# Binding a hydrophobic patch on a CRISPR-associated protein

A phenylalanine on a target helix sits at the center of this site, with two tyrosines close by and charged residues around the rim. The target is a TIGR02584 family CRISPR-associated protein from Betaproteobacteria, and the binder is a helical minibinder of 85 residues.

Target sequence: MGGHQGHPASYQRRVLLVVSGLSPQIVTETIYALALAGESRFVPTEVHIITTKEGAQKAELSLLSTDLGWFHKLCDDYQLPAIAFNRDHIHVMQDANGQDMSDIRSIEDNSAAADYITAQVRAFSSDDKCALHVSIAGGRKTMGFYLGYALSLYGRPQDRLSPGLRQLMT

Starting binder: MKELFSYLSPDEIRDEEGRSLYVFFITVEYFVEDDSELDELAEVLKRLKDKAKGKLKYVVEKVLEELEENPSGESVIELLKRVLE

Computed backbone of the complex, before any changes:
Amino acid sequence: MGGHQGHPASYQRRVLLVVSGLSPQIVTETIYALALAGESRFVPTEVHIITTKEGAQKAELSLLSTDLGWFHKLCDDYQLPAIAFNRDHIHVMQDANGQDMSDIRSIEDNSAAADYITAQVRAFSSDDKCALHVSIAGGRKTMGFYLGYALSLYGRPQDRLSPGLRQLMT
Amino acid sequence: MKELFSYLSPDEIRDEEGRSLYVFFITVEYFVEDDSELDELAEVLKRLKDKAKGKLKYVVEKVLEELEENPSGESVIELLKRVLE
């Protein structure tokens, strides 16, 4: 009904933004659920991860490894269209001292994580050609909250939130 | 179910305020499945409440009040259901 508010899948730039911790398989599970399992298919054109220093190392190794990376296997096994996802799309949060965040142990680190996540959402949501899909199932629950809250502040009609893989898969 | 909850899909929510509240409710619902991080929730909301506007800001402030008085996931969800009715 509305004028130029298209469905997310119709946008040229379709971003999946995920928070992830030490278990990066949530990323490939989310791609599968959005692109293949649901009735409203959303195939990202690019994937971005927000994580910790250690989470980034695990994500690069387990998802993007040339031989055995789970992202490459998913795309090949299901013949997905090209999806941009490389280590430049793995974003390591900065702690209160401006250093790569290894663990969220303090109130100051939580605030820095929230600010970082909010800035990322705001940056994507400022691109009118982008449909942003955020997934809050990964990482610590507080990271998922920061992501969802940022979307509640800056989300646009084309933007979507996935509250959990269980809800997506049922 | 109240008007907000009758919009189970964002495609059916036409106004910016309604979409913001929908996203916020789903986010809180996911988070409070487990009570273990309610103090962190309160701290984040305190720092970010002034970025919210309109009814979203009112709802955020009500969640903060509830967390101070009755810090549980169940009480927050009951509050949200009442406020969003």

All structures and binding effects described here are predicted by computation, not measured in a laboratory.

That central residue is target F145, and the tyrosines are Y146 and Y149. The binder meets them with its first two helices, while its loops reach target K141 and R160. Each trial makes replacements in the template, meaning the best design up to that point, and is compared with it.

## The aromatic patch and its borders

Trial 1 makes D34→A and L48→M, and predicted binding is unchanged. Binder position 34, in a loop, only grazes target K141 with either side chain. In helix 2, M48 keeps the leucine's contact and backbone hydrogen bond with target Y149 and also reaches Y146. The binder moves on the target with no net benefit, so the template stays.

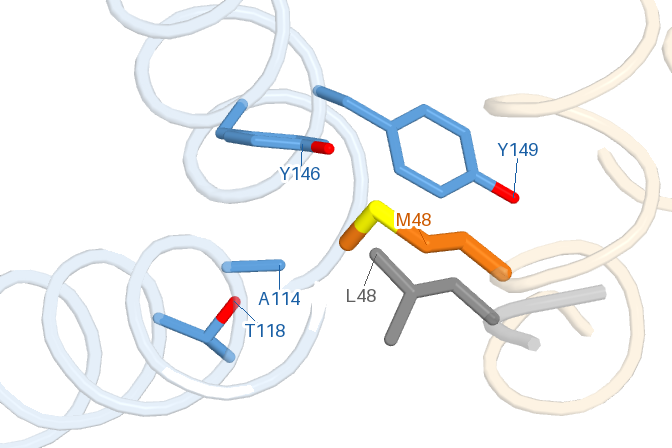
L48→M near target A114, T118, Y146 and Y149, with the old side chain in gray, the new one in orange and target residues in blue. Dashes in these pictures mark polar contacts in a single prediction; some don't hold up in repeat predictions, and the text doesn't count them.

Trial 2, F24→A with L56→P, is predicted to weaken binding sharply. Binder F24 in helix 1 rests against target Y149, and L56 in helix 3 lies at the edge of target S152 and L153. The variant cannot be placed reliably on the target. Losing an aromatic ring or putting proline in a helix could each be responsible, and both replacements are dropped.

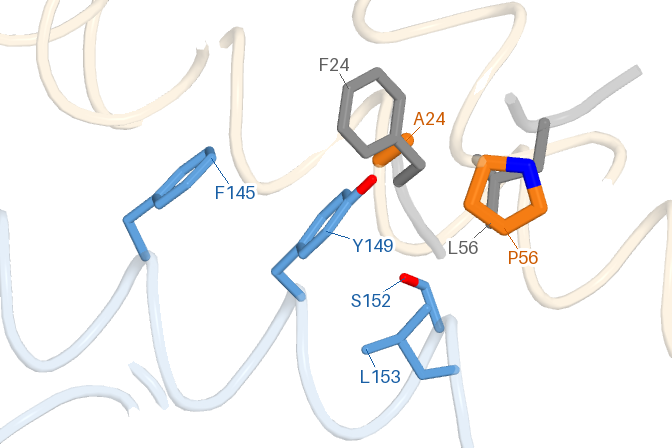
L56→P and F24→A with target F145, Y149, S152 and L153.

Trial 3 combines I26→L, L48→M and K51→R, and predicted binding is improved. Binder L26 in helix 1 stays against target L161, though here it misses P163. M48 spreads across target A114, F145, Y146 and Y149. In helix 2, K51 merely leans on target L153, whereas R51 forms a salt bridge with D115 and a hydrogen bond with T118. Arginine's broad charged tip plausibly suits that polar pair, but no replacement is tested alone. All three enter the template.

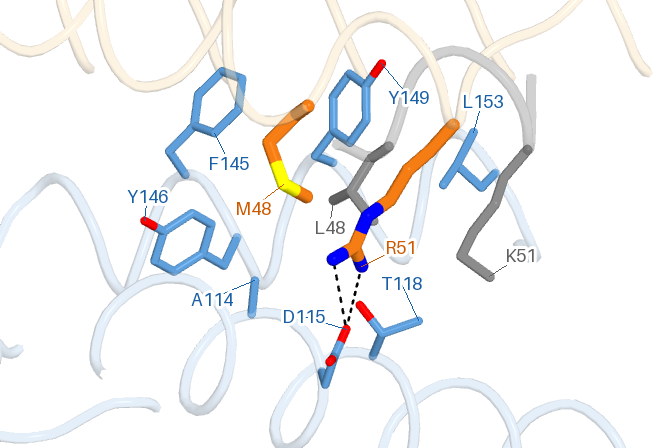
L48→M and K51→R among target A114, D115, T118, F145, Y146, Y149 and L153.

With F24→M and T27→S in trial 4, predicted binding is greatly reduced. Binder F24 now spans target F145 and Y149, but methionine touches only Y149. S27, also in helix 1, keeps the threonine's neighbors, target F145 and G148, with one methyl group fewer. Thinner coverage of the hydrophobic patch is a likely cause, and the template is kept.

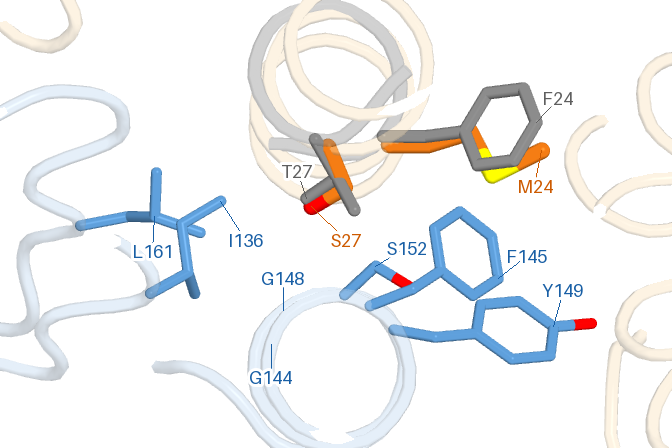
T27→S and F24→M beside target F145, G148, Y149 and S152.

Trial 5, V23→I with V44→A, is predicted to strengthen binding. Binder I23 in helix 1 meets the same target L151 and S152 as valine, with an extra carbon. In helix 2, A44 still touches target F145 but here loses Y146, and binder F24 slips off F145. These contacts do not explain the gain, though the pair may let the helices sit more snugly. Both are carried forward.

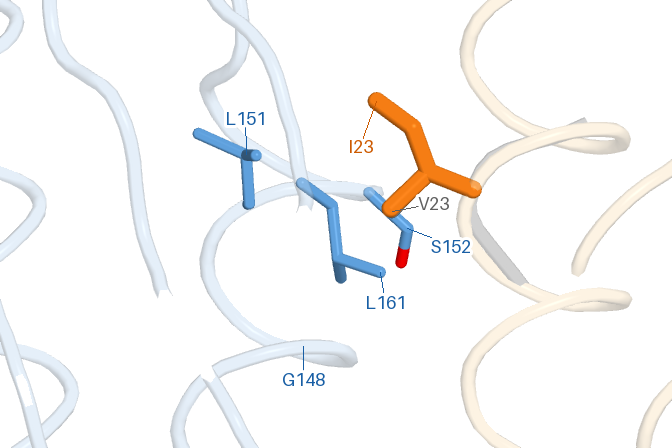
V23→I near target G148, L151, S152 and L161.

## The loops beside target R160 and K141

Trial 6 makes D11→N and E37→D, with no appreciable change in predicted binding. Neutral N11 gives up the binder's salt bridge to target R160, and the shorter D37 no longer reaches target K141. Binder R47 settles against target Y146. The lost loop contacts seem to matter little in this combination, and the template stands.

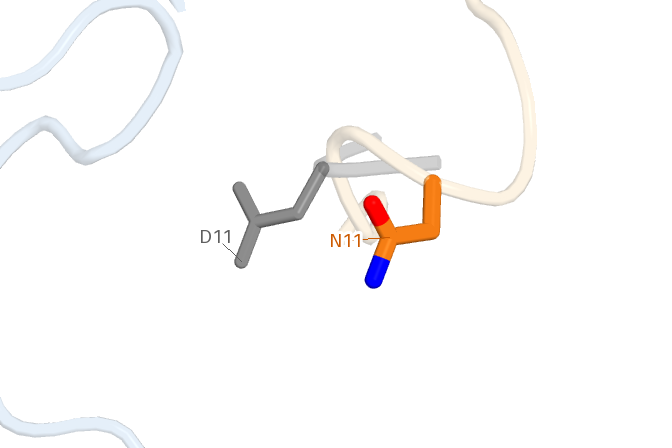
D11→N, with the old binder laid onto the new pose and no target residue near enough to draw.

In trial 7, P10→H and E37→D also leave predicted binding about where it was. Binder P10 simply lies against target R160, while histidine adds hydrogen bonds to R160 and the backbone of D159. Binder D37 again falls short of target K141. Rim hydrogen bonds compete with water, which may limit their value. Neither replacement is kept.

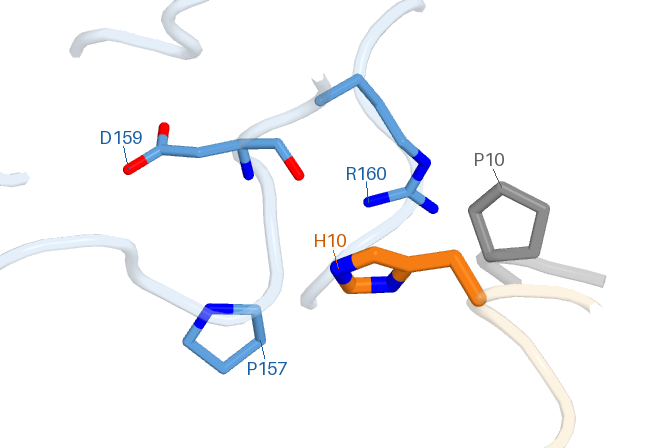
P10→H beside target P157, D159 and R160.

## Where the binder's helices meet the target

Trial 8 brings E29→V, F31→Y and L56→R, and predicted binding falls steeply. In helix 1, binder V29 loses the glutamate's faint contact with target Q167, while Y31 keeps the phenylalanine's contacts with target K141, T142 and F145. R56 reaches target Y149, S152 and L153 and forms hydrogen bonds with S152. However, binder M48 and R51 lose their hydrogen bonds to target Y149 and T118. An arginine in place of a possible core leucine may disturb the helices. The template is unchanged.

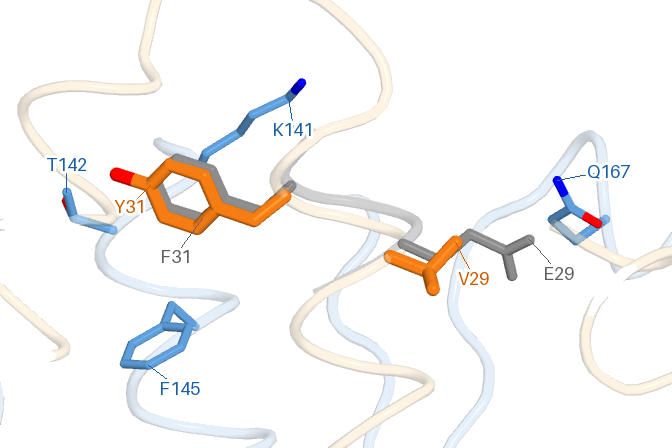
F31→Y and E29→V with target K141, T142, F145 and Q167.

Trial 9, L26→F with R47→W, is predicted to weaken binding substantially. Binder L26 touches target L161 and P163, but F26 holds neither. In helix 2, R47 lies along target N110 and S111 and forms a hydrogen bond with Y146. Tryptophan instead stretches from S111 to Y149 and bonds to D115. The binder shifts, and its R51 loses the hydrogen bond to target T118. The larger rings may pry the binder out of place, and both are discarded.

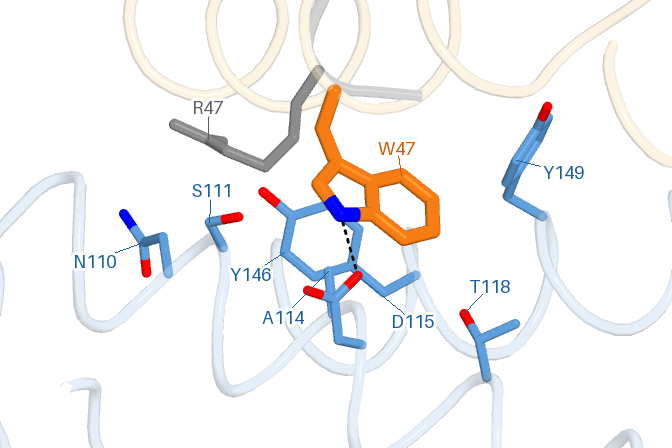
R47→W among target N110, S111, A114, D115, T118, Y146 and Y149.

Trial 10 pairs F31→Y with R47→I, and predicted binding is improved. Binder Y31 again preserves the ring's contacts and the backbone hydrogen bond to target K141. I47 stays against target N110 and S111 but gives up the hydrogen bond to Y146. Binder S36 gains hydrogen bonds to target K141, while Y30 loses one to the backbone of A137. A compact, uncharged residue may suit position 47, although the credit cannot be divided. Both join the template, so Y31 alone is unlikely to explain trial 8.

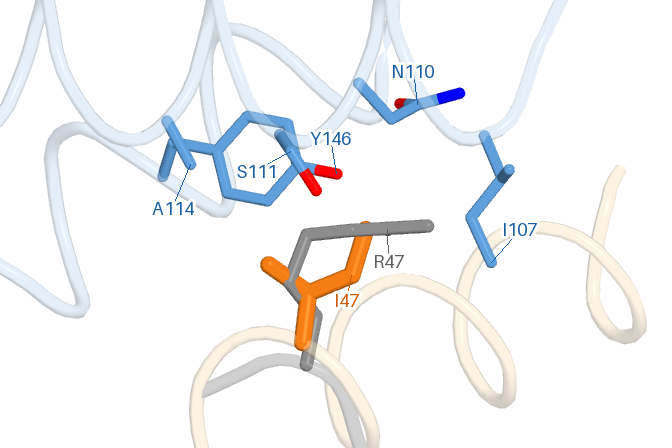
R47→I beside target I107, N110, S111, A114 and Y146.

After L41→Y and V60→Y in trial 11, predicted binding is much reduced. Binder position 41 in helix 2 still touches target F145, and position 60 in helix 3 still touches Y149. Despite some gains elsewhere, binder F24 loses Y149 and Y30 loses target A137. The tyrosines probably crowd space that smaller side chains already fill, and neither is retained.

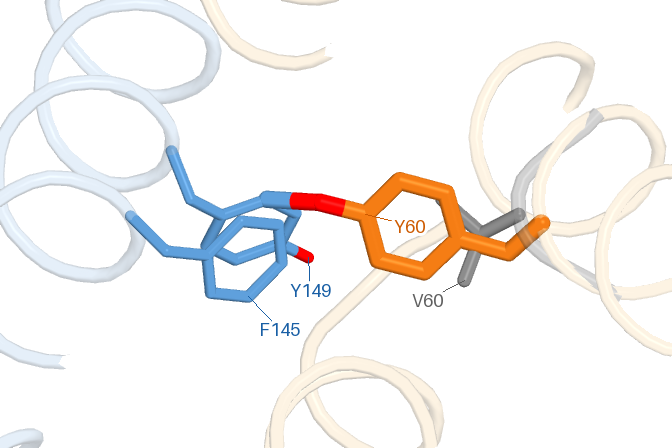
V60→Y next to target F145 and Y149.

## The rim and its links to the center

Trial 12 makes D11→F and E33→M, and the predicted effect on binding is negligible. Binder F11 trades the salt bridge for a ring lying against target D159 and R160, and loop position 33 only brushes target Q167 either way. As the binder moves, its R19 gains a hydrogen bond to the backbone of target G155, and P10 leaves R160. These exchanges appear to balance, and the template stays.

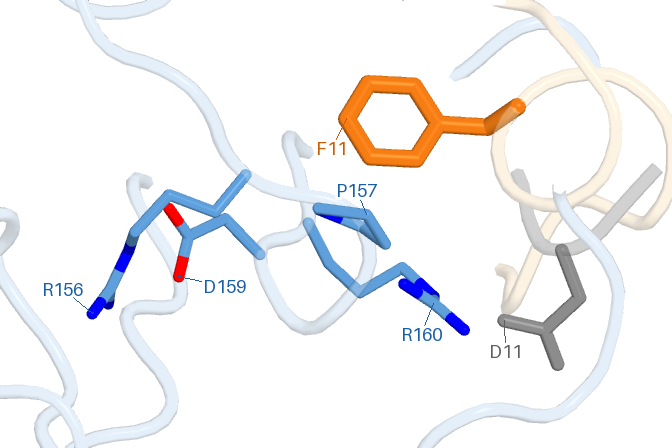
D11→F near target R156, P157, D159 and R160, with the old binder laid onto the new pose.

Trial 13, A52→W with V60→F, is predicted to weaken binding markedly. Binder A52, in a loop, hardly reaches target Y149 and L153, whereas tryptophan presses against Y149 and forms a hydrogen bond with it. F60 touches that tyrosine just as valine does. Across the interface, binder Y31, D34 and S36 lose polar bonds to target K141. Bulk at one end may loosen the other, and the pair is dropped.

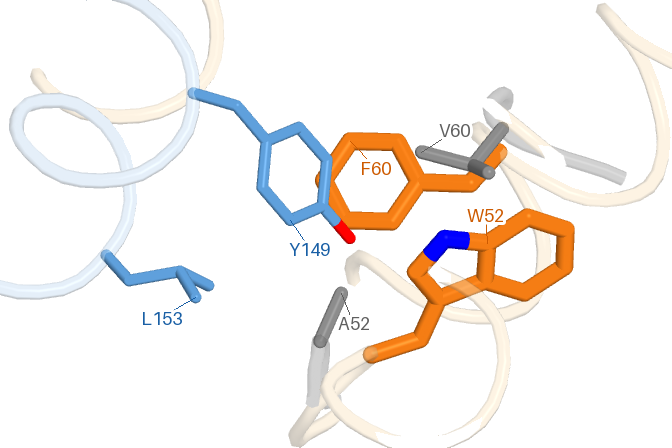
A52→W and V60→F beside target Y149 and L153.

For R19→D and V28→W in trial 14, both in helix 1, predicted binding is far weaker. Binder R19 lies along target R156 and P157, but the short aspartate engages neither, despite its opposite charge to R156. W28 turns a marginal contact with target F145 into a fuller one. The binder moves, gaining contacts with target I136 and K141 while losing those with R160 and L161. Lost reach or added bulk could be the cause, and the template is kept.

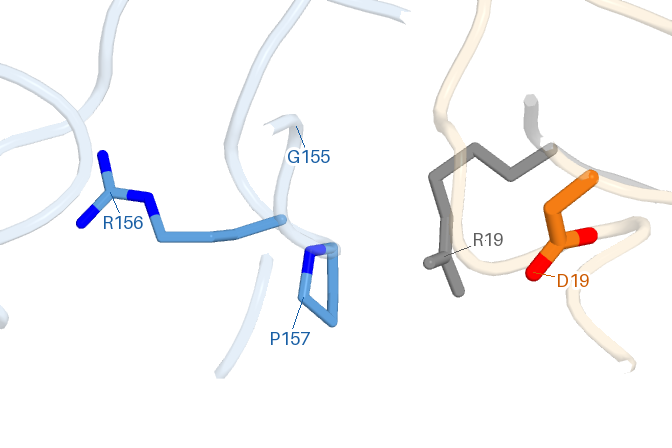
R19→D near target G155, R156 and P157.

Trial 15 combines Y31→K, A44→I and A52→V, and predicted binding is strongly reduced. In the template, binder Y31 covers target K141, T142 and F145, A44 sits against F145 and Y146, and A52 lies just off Y149. No dependable bound arrangement emerges for the variant. Lysine replaces a ring with a positive charge beside target K141, and the branched residues may not fit where alanines do. None is carried forward.

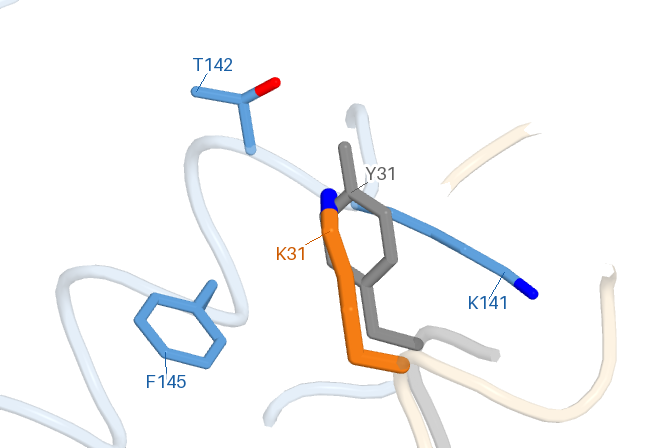
Y31→K with target K141, T142 and F145.

Trial 16, D11→Y with E37→A, is predicted to weaken binding considerably. Binder Y11 only skims target P157 and R160, and A37 retains little of the glutamate's contact with K141. Binder P10 leaves R160, and Y31 and S36 lose backbone hydrogen bonds to K141. Trials 6 and 12 tolerate losing the salt bridge, so the looser hold on K141 is a likelier, though unproven, cause. The template stands.

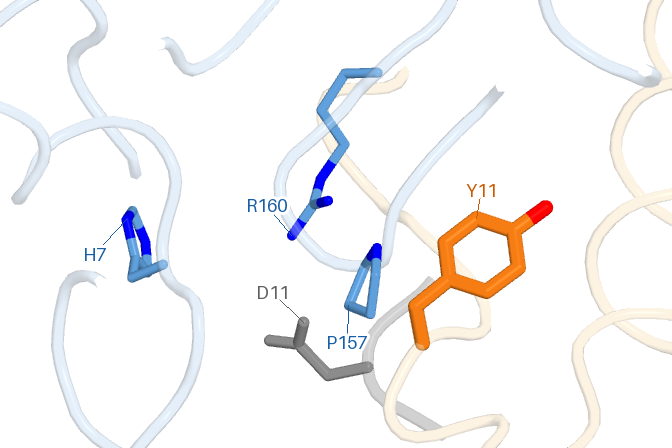
D11→Y near target H7, P157 and R160.

## The whole interface

The best design is the template from trial 10, carrying V23→I, I26→L, F31→Y, V44→A, R47→I, L48→M and K51→R. It is predicted to bind far more strongly than the starting binder, with a confidently modelled interface.

Final binder: MKELFSYLSPDEIRDEEGRSLYIFFLTVEYYVEDDSELDELAEALKIMKDRAKGKLKYVVEKVLEELEENPSGESVIELLKRVLE

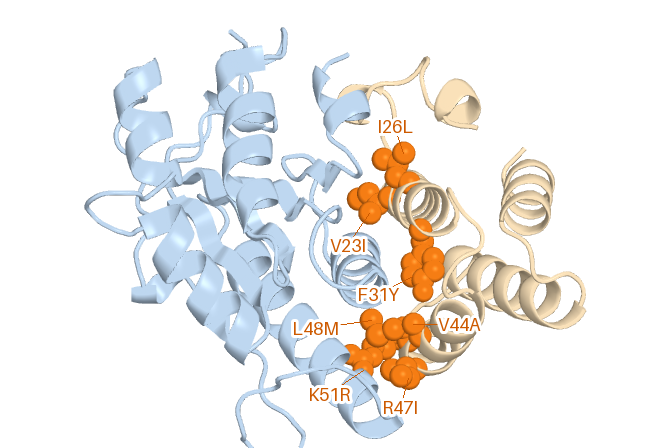
The final complex, with the target in pale blue, the binder in pale orange and side chains that differ from the start as orange spheres.

The predictions favor close, uncrowded coverage of target F145, Y146 and Y149. The binder supplies aromatic rings at 24 and 31, threonine at 27, leucines at 41 and 45, alanine at 44 and a flexible methionine at 48. Aliphatic residues at 23, 26 and 47 cover target L151, L161 and the N110–S111 surface. Around this center, the favored design pairs R51 with target D115, lays R19 along R156 and P157, and holds K141 through Y31, D34 and S36. Extra contacts from binder positions 10 and 11 near target R160 bring no predicted gain.

Because the replacements come in groups, the cautions are inferences. The predictions disfavor combinations that remove the ring at binder position 24 or 31, put proline or arginine at 56, or force large aromatics into 26, 28, 41, 47, 52 or 60. Across these trials, they favor modest changes in side-chain shape over added bulk.